Target, a DUF4488 domain-containing protein from Flavobacterium: MNFTKNIFIGILFLYITTMSSQTTTSYLETNIQQHIVNKYWSNEAGTTGKVVLYFGQNQLSTYINQKKFGSGNYYFTNISCNDSSSIFDNSKIGNSSSGNYIKTDRYCYLIEISTNLQQIRMKKSYDNKWQTFYLLNNPNLPN

Starting design, a 78-residue minibinder: MSEEAKILLEFLEKYAEEYKPKKVDPFEVVMKIKSKEQSKLLVKNVEIVQEEAKKDPKVEEKEDLYINTIFYIVYILN

The two are predicted to dock like this:
């Protein structure tokens, strides 16, 4: 068996494995944005957690201990972002594309929503761990 | 003021003066944290600054600087 055949077989196994890990049960359709925007998302299920995110129309706001710490510009996009060198496009603020990525100043995150629309999860494209946030209904949080 | 709070605020003021940390997006910092222990430490240090700012107008005046400095340090370490 020659060297080139062994390399080809090994590459095919890696490809099949990575494709298997890419099959998800999340909603990856064009309409996830409407279920996420204008809502609060807690790091703790069933309560206002110590970290809460609010996806506004133009800005993603972060609350720590129920106080707003700040906001950053962001947008949804269908363009995969593979690293922190992706350039933030100011013209897309408030003009999101349909897609399952969000772009912030320095990073791009894959974002998925559960079938019951009660939780989202996010990670950078190259990370192996998701961070999950849970829908808050009618939180008493300051503007 | 507790000794813990005194040490933290003195460190943050000296760090901010020397390094002039740039403003960071708190969402991006939260997403860089890999463990619950790191998250608890971030939240604890922020709480200390927030509580001291309620007590002391001089701390309140610099509250945003101290909190951004905490976020910046977490950002560069992760």
């Amino acid at each position: 068996m020659n060297f080139t055949k062994n390399i080809f077989i090994g590459i095919l196994f890696l490809y099949i494995t990575t494709m298997s890990s890419q099959t998800t049960t999340s909603y990856l359709e064009t309409n996830i944005q409407q279920h996420i925007v204008n809502k609060y998302w807690s790091n703790e299920a069933g309560t206002t957690g110590k970290v809460v995110l609010y996806f506004g129309q133009n800005q993603l706001s972060t609350y720590i201990n129920q106080k707003k710490f700040g906001s950053g510009n962001y947008y949804f996009t269908n363009i995969s972002c593979n690293d922190s060198s992706s350039i933030f496009d100011n013209s897309k603020i408030g003009n999101s594309s349909s897609g399952n990525y969000i772009k912030t100043d320095r990073y791009c995150y894959l974002i998925e929503i559960s079938t019951n629309l009660q939780q989202i999860r996010m990670k950078k494209s190259y990370d192996n761990k998701w961070q999950t946030f849970y829908l808050l209904n009618n939180p008493n949080l300051p503007n | 003021m507790s000794e813990e709070a005194k040490i933290l605020l003195e460190f943050l003021e000296k760090y901010a003066e020397e390094y002039k940390p740039k403003k960071v997006d708190p969402f991006e910092v939260v997403m860089k944290i890999k463990s619950k222990e790191q998250s608890k430490l971030l939240v604890k240090n922020v709480e200390i600054v927030q509580e001291e700012a309620k007590k002391d107008p001089k701390v309140e005046e610099k509250e945003d600087l101290y909190i951004n400095t905490i976020f910046y340090i977490v950002y560069i370490l992760n």

The site comprised a largely hydrophobic set of target strand residues, including V51, L53, L60, F69, I102, Y109, M122 and F133, and more polar loops carrying K50, N65 and T104 to Y107. Binder helix 2 lay against the strands and the T104 loop, while helices 3 and 4 mainly met the region around target N65 and F69. All structures and binding effects described here came from computational prediction and were not measured. Each design was made by mutating the baseline, the best binder up to that point, and was compared with it.

V30I was expected to improve binding. In helix 2, both valine and isoleucine rested against target V51, but I30 also made a backbone hydrogen bond to target Q131, while neighboring binder M31 lost contact with target F133. The extra methylene may have filled the space better and settled the backbone near Q131. This design became the baseline.

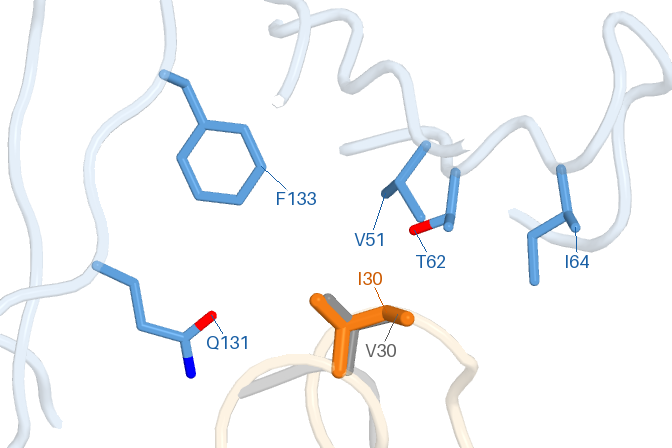
V30I beside target V51, T62, I64, Q131 and F133, with the old side chain in gray, the new one in orange and target residues in blue. Throughout, dashed lines are the polar contacts of just the one model drawn; only those that persist from model to model count as bonds in the text.

Predicted binding strength for D25N+S39M was higher than for the baseline. Loop position 25 only grazed target G72 as either residue. In helix 3, S39 had no consistent partner, whereas M39 brushed target V51 and Q131; binder P26 meanwhile lost contact with target G70. These marginal changes did not explain the gain or show which mutation produced it. Both were carried forward.

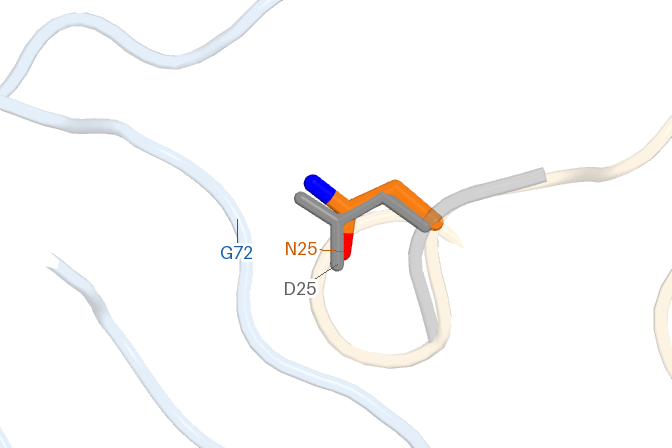
D25N near target G72.

With M31A+Q50W, predicted affinity for the target fell sharply, and no reliable binding mode was found. M31 in helix 2 had nestled among target Y109, M122 and Q131, with a backbone hydrogen bond to the last. Q50 in helix 3 had hydrogen-bonded to target N65 and touched F69. Alanine presumably left a hydrophobic space empty, and tryptophan may have been too bulky, but their effects could not be separated. The baseline was kept.

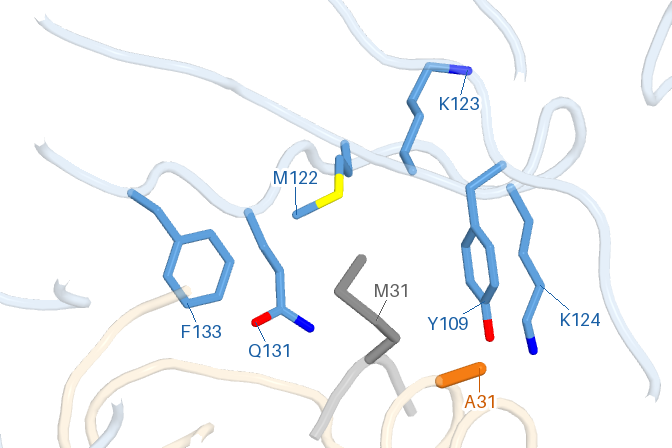
M31A, overlaid on the earlier pose, with target Y109, M122, K123, K124, Q131 and F133.

K32Q+E63K was expected to weaken binding. Q32 in helix 2 preserved the lysine's hydrogen bond to target Y107 and removed a positive charge from beside target K124, seemingly a harmless exchange. In helix 4, however, E63 had formed a salt bridge with target K67, and K63 found no lasting partner. The lost charge pair was the likelier cause, although it was not tested alone. Neither mutation was retained.

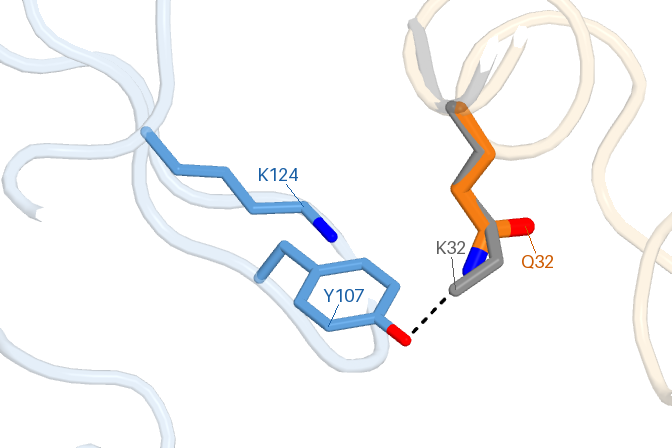
K32Q with target Y107 and K124.

Modelled binding for E28F+I33S appeared far weaker than for the baseline, and the binder could not be placed with confidence. E28 in helix 2 had lain against target T104 and Y107, hydrogen-bonding to T104 and to the backbone of D105 and R106. A phenyl ring cannot replace those bonds. Loop residue I33 had only skimmed target Q131, which pointed toward position 28, though a structural role for I33 remained possible. The design was discarded.

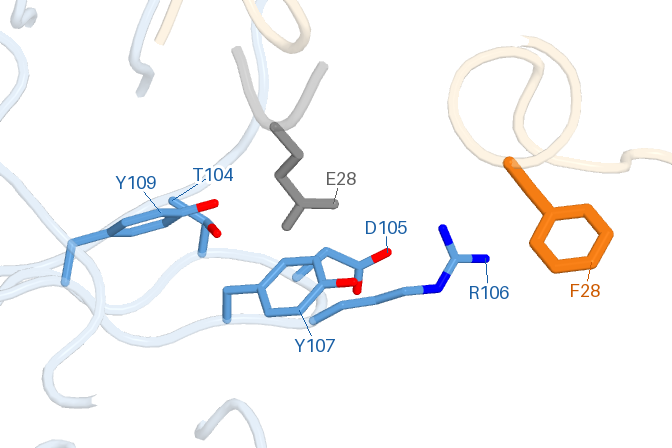
E28F, overlaid on the earlier pose, with target T104, D105, R106, Y107 and Y109.

On introducing I30Y, computed affinity dropped steeply. Tyrosine still met target V51 and also reached F133, but its own backbone hydrogen bond to target Q131 was gone, as were those from binder M31 to Q131 and from binder F27 to target T62. The ring probably took up too much room for helix 2 to sit closely against the strands. I30 was kept.

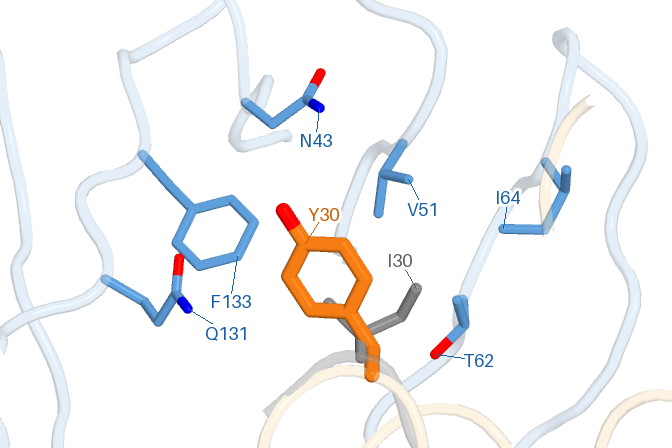
I30Y among target N43, V51, T62, I64, Q131 and F133.

I30F+E47N was expected to weaken binding greatly. F30 kept the V51 contact and the Q131 hydrogen bond, and extended to target T62 and I64. Yet the backbone bonds of binder F27 and M31 disappeared, as they had with tyrosine, again suggesting crowding. In helix 3, E47 had paired with target K50 and leaned on N65, whereas N47 hardly reached N65. Binder Q50 also left target F69, while P26 regained G70. The baseline was unchanged.

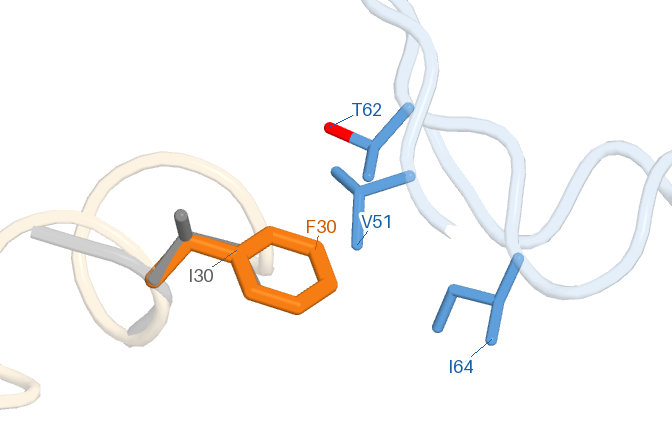
I30F with target V51, T62 and I64, the earlier binder overlaid on the new pose.

Predicted binding strength for E47K+L77A exceeded that of the baseline. K47 gave up the salt bridge to target K50 but stayed against N65, and position 77 in helix 4 had no regular target contact before or after. Binder V43 gained a backbone hydrogen bond to target N65 and P26 recovered G70, while binder V46 and Q50 lost contact with target F69. A small adjustment of helix 3 may have outweighed the lost salt bridge, but neither mutation could be credited individually. This design became the baseline.

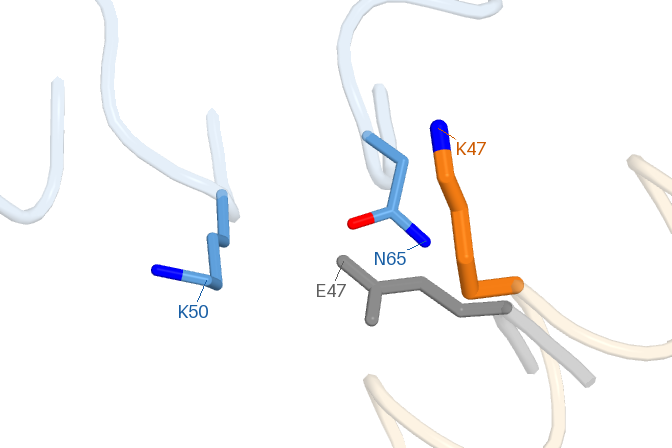
E47K with target K50 and N65.

With I30V+V46A, predicted affinity decreased. Returning to valine preserved the contact with target V51 but removed the backbone hydrogen bond to Q131, mirroring the first design. In helix 3, V46 had rested on target I64, whereas A46 only grazed I64 and N65. Both shorter side chains plausibly loosened the fit, and neither was adopted.

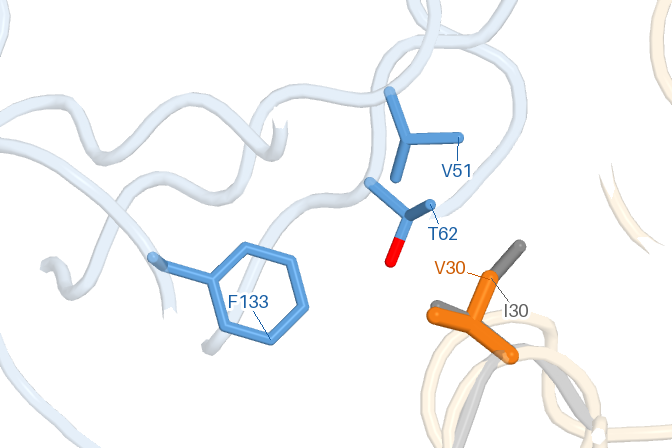
I30V with target V51, T62 and F133, the earlier binder overlaid on the new pose.

E28W+Q50L was expected to impair binding severely, and it yielded no dependable complex. Tryptophan could not reproduce the hydrogen bonds that the E28 carboxylate accepted from the target T104–R106 loop. Leucine likewise could not replace those from binder Q50 to target N65 and the I64 backbone. Either loss might have contributed, and the baseline stood.

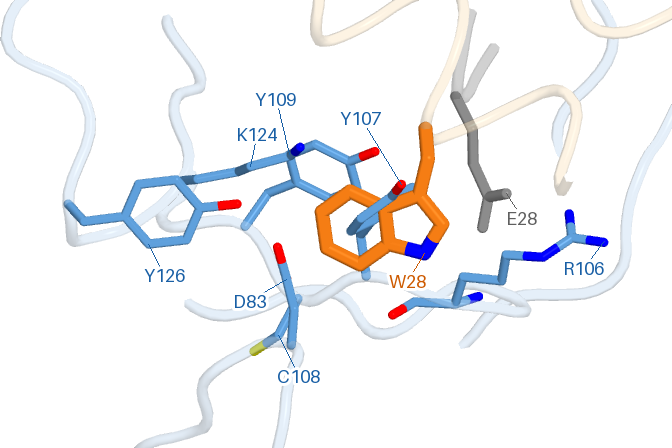
E28W, overlaid on the earlier pose, with target D83, R106, Y107, C108, Y109, K124 and Y126.

Modelled binding for P26K was much weaker than for the baseline, with no convincing placement on the target. P26 in helix 2 had fitted against target T62, F69 and G70. Its compact ring probably suited this close approach and may have helped start the helix, whereas lysine is long, flexible and charged. Proline was retained.

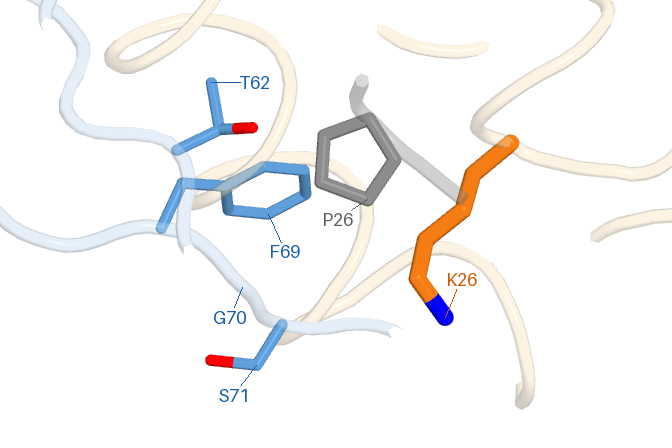
P26K, overlaid on the earlier pose, with target T62, F69, G70 and S71.

After I67V, predicted affinity stayed about the same. Both residues at this helix 4 position lay against target F69, so the smaller branched side chain apparently covered the ring adequately. With no clear advantage to valine, the baseline kept I67.

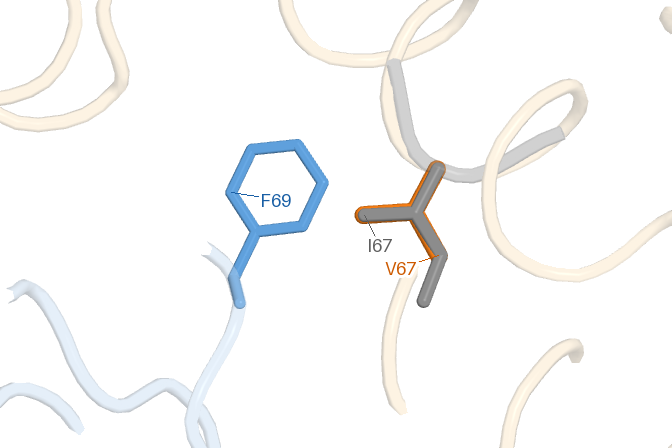
I67V against target F69.

I30V+F71N was expected to reduce binding. V30 again touched target V51 without the backbone bond to Q131. In helix 4, F71 had spanned target I64 and F69, but the smaller, polar N71 reached only F69. Binder F27 lost its backbone bond to target T62, and new contacts from binder P26, L42 and V46 to target S71, I64 and F69, respectively, evidently did not compensate. Since valine at position 30 was already disfavored, the cost of F71N itself was uncertain. The design was set aside.

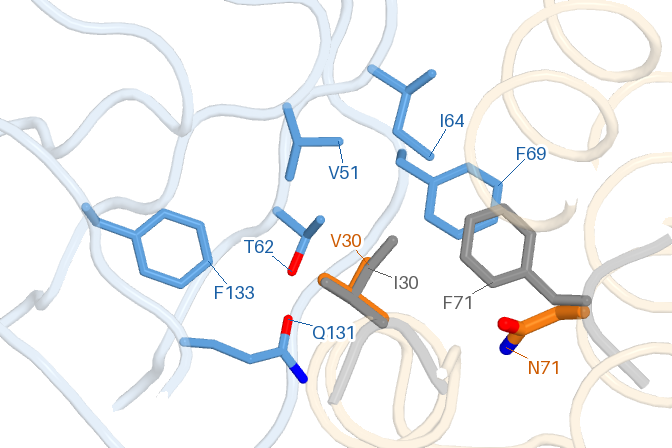
I30V+F71N with target V51, T62, I64, F69, Q131 and F133.

Computed binding strength for E28L was far below that of the baseline, and the binder shifted on the target. Leucine touched only target R106, forfeiting the contacts with T104 and Y107 and the glutamate's hydrogen bonds. Binder Q50 also lost its bond to the target I64 backbone, although binder M39 and V46 settled against target V51 and F69. This single mutation suggested that anchoring the loop mattered more than relieving any repulsion between E28 and target D105. Glutamate was kept.

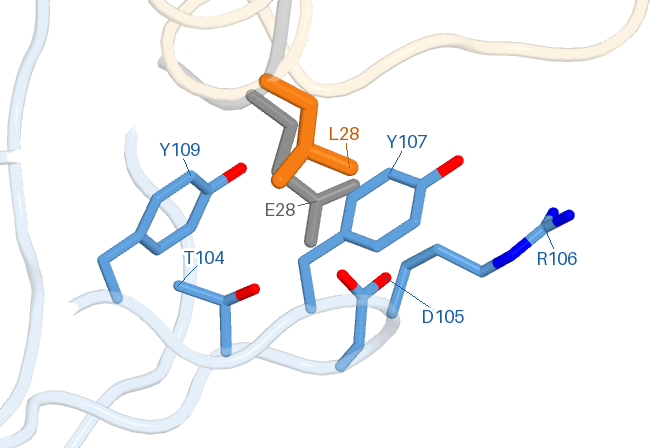
E28L with target T104, D105, R106, Y107 and Y109, the earlier binder overlaid on the new pose.

With F27D, predicted affinity fell drastically and no trustworthy pose emerged. F27 in helix 2 had occupied a pocket lined by target L53, L60, I102, T104, Y109 and M122, with its backbone bonded to T62. Aspartate would both underfill this mostly nonpolar pocket and bury a charge there. The mutation was rejected.

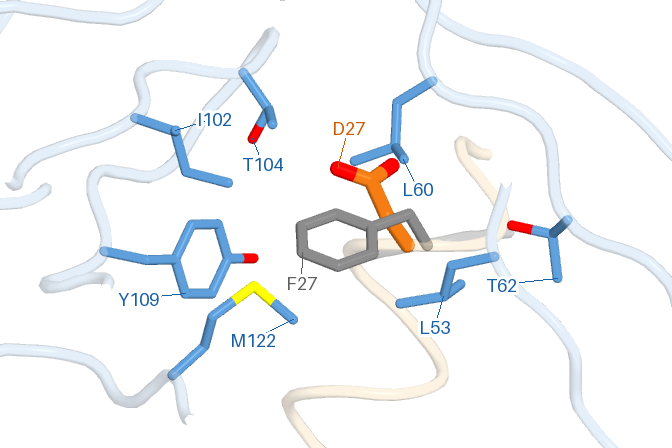
F27D, overlaid on the earlier pose, with target L53, L60, T62, I102, T104, Y109 and M122.

P26Q+E28R was expected to weaken binding substantially, and its position on the target was unresolved. Glutamine removed the proline ring from target T62, F69 and G70. Arginine, though opposite in charge to target D105, put a hydrogen-bond donor where glutamate had probably accepted bonds from the loop backbone. Each position had already proved sensitive alone, so both may have contributed. The baseline remained.

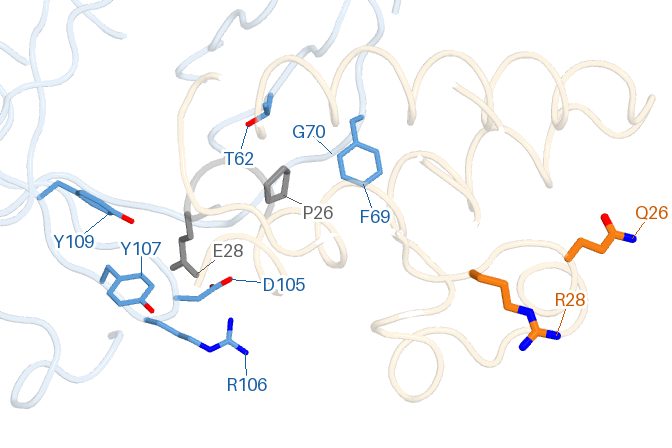
P26Q+E28R, overlaid on the earlier pose, with target T62, F69, G70, D105, R106, Y107 and Y109.

The best design overall was D25N+V30I+S39M+E47K+L77A. It was predicted to bind far better than the starting design, with a confidently modelled interface in which binder N25 also hydrogen-bonded to target D105.

Final design: MSEEAKILLEFLEKYAEEYKPKKVNPFEVIMKIKSKEQMKLLVKNVKIVQEEAKKDPKVEEKEDLYINTIFYIVYIAN

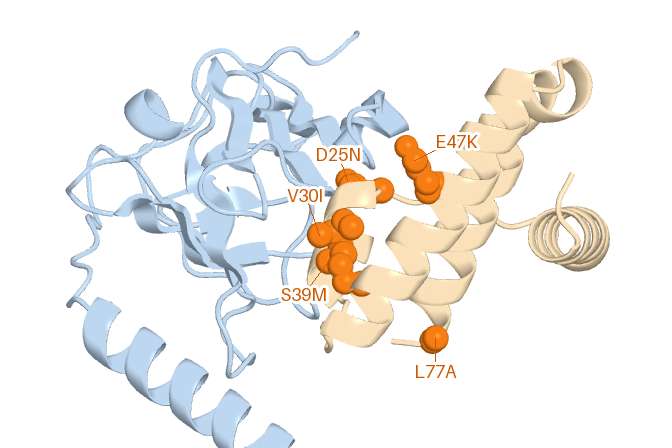
The final complex, with the target in pale blue, the binder in pale orange and side chains differing from the start as orange spheres.

Overall, the predictions favored an interface carried by binder helix 2: a compact proline at 26 against target T62, F69 and G70, a phenylalanine at 27 in the hydrophobic pocket, and a glutamate at 28 bonded to the T104–R106 loop. Position 30 was best served by isoleucine, with valine apparently too small and aromatic rings too large. Evidence from paired mutations more tentatively supported keeping binder M31 against target Y109 and M122, binder Q50 bonded to target N65, binder E63 paired with target K67, and hydrophobic residues at 46 and 71 over the target I64 and F69 patch. Position 67 tolerated isoleucine or valine, and the salt bridge from position 47 was dispensable in the design that also carried L77A. The predictions most strongly disfavored long polar side chains at 26, a buried charge at 27, hydrophobic or basic replacements at 28, and aromatic bulk at 30.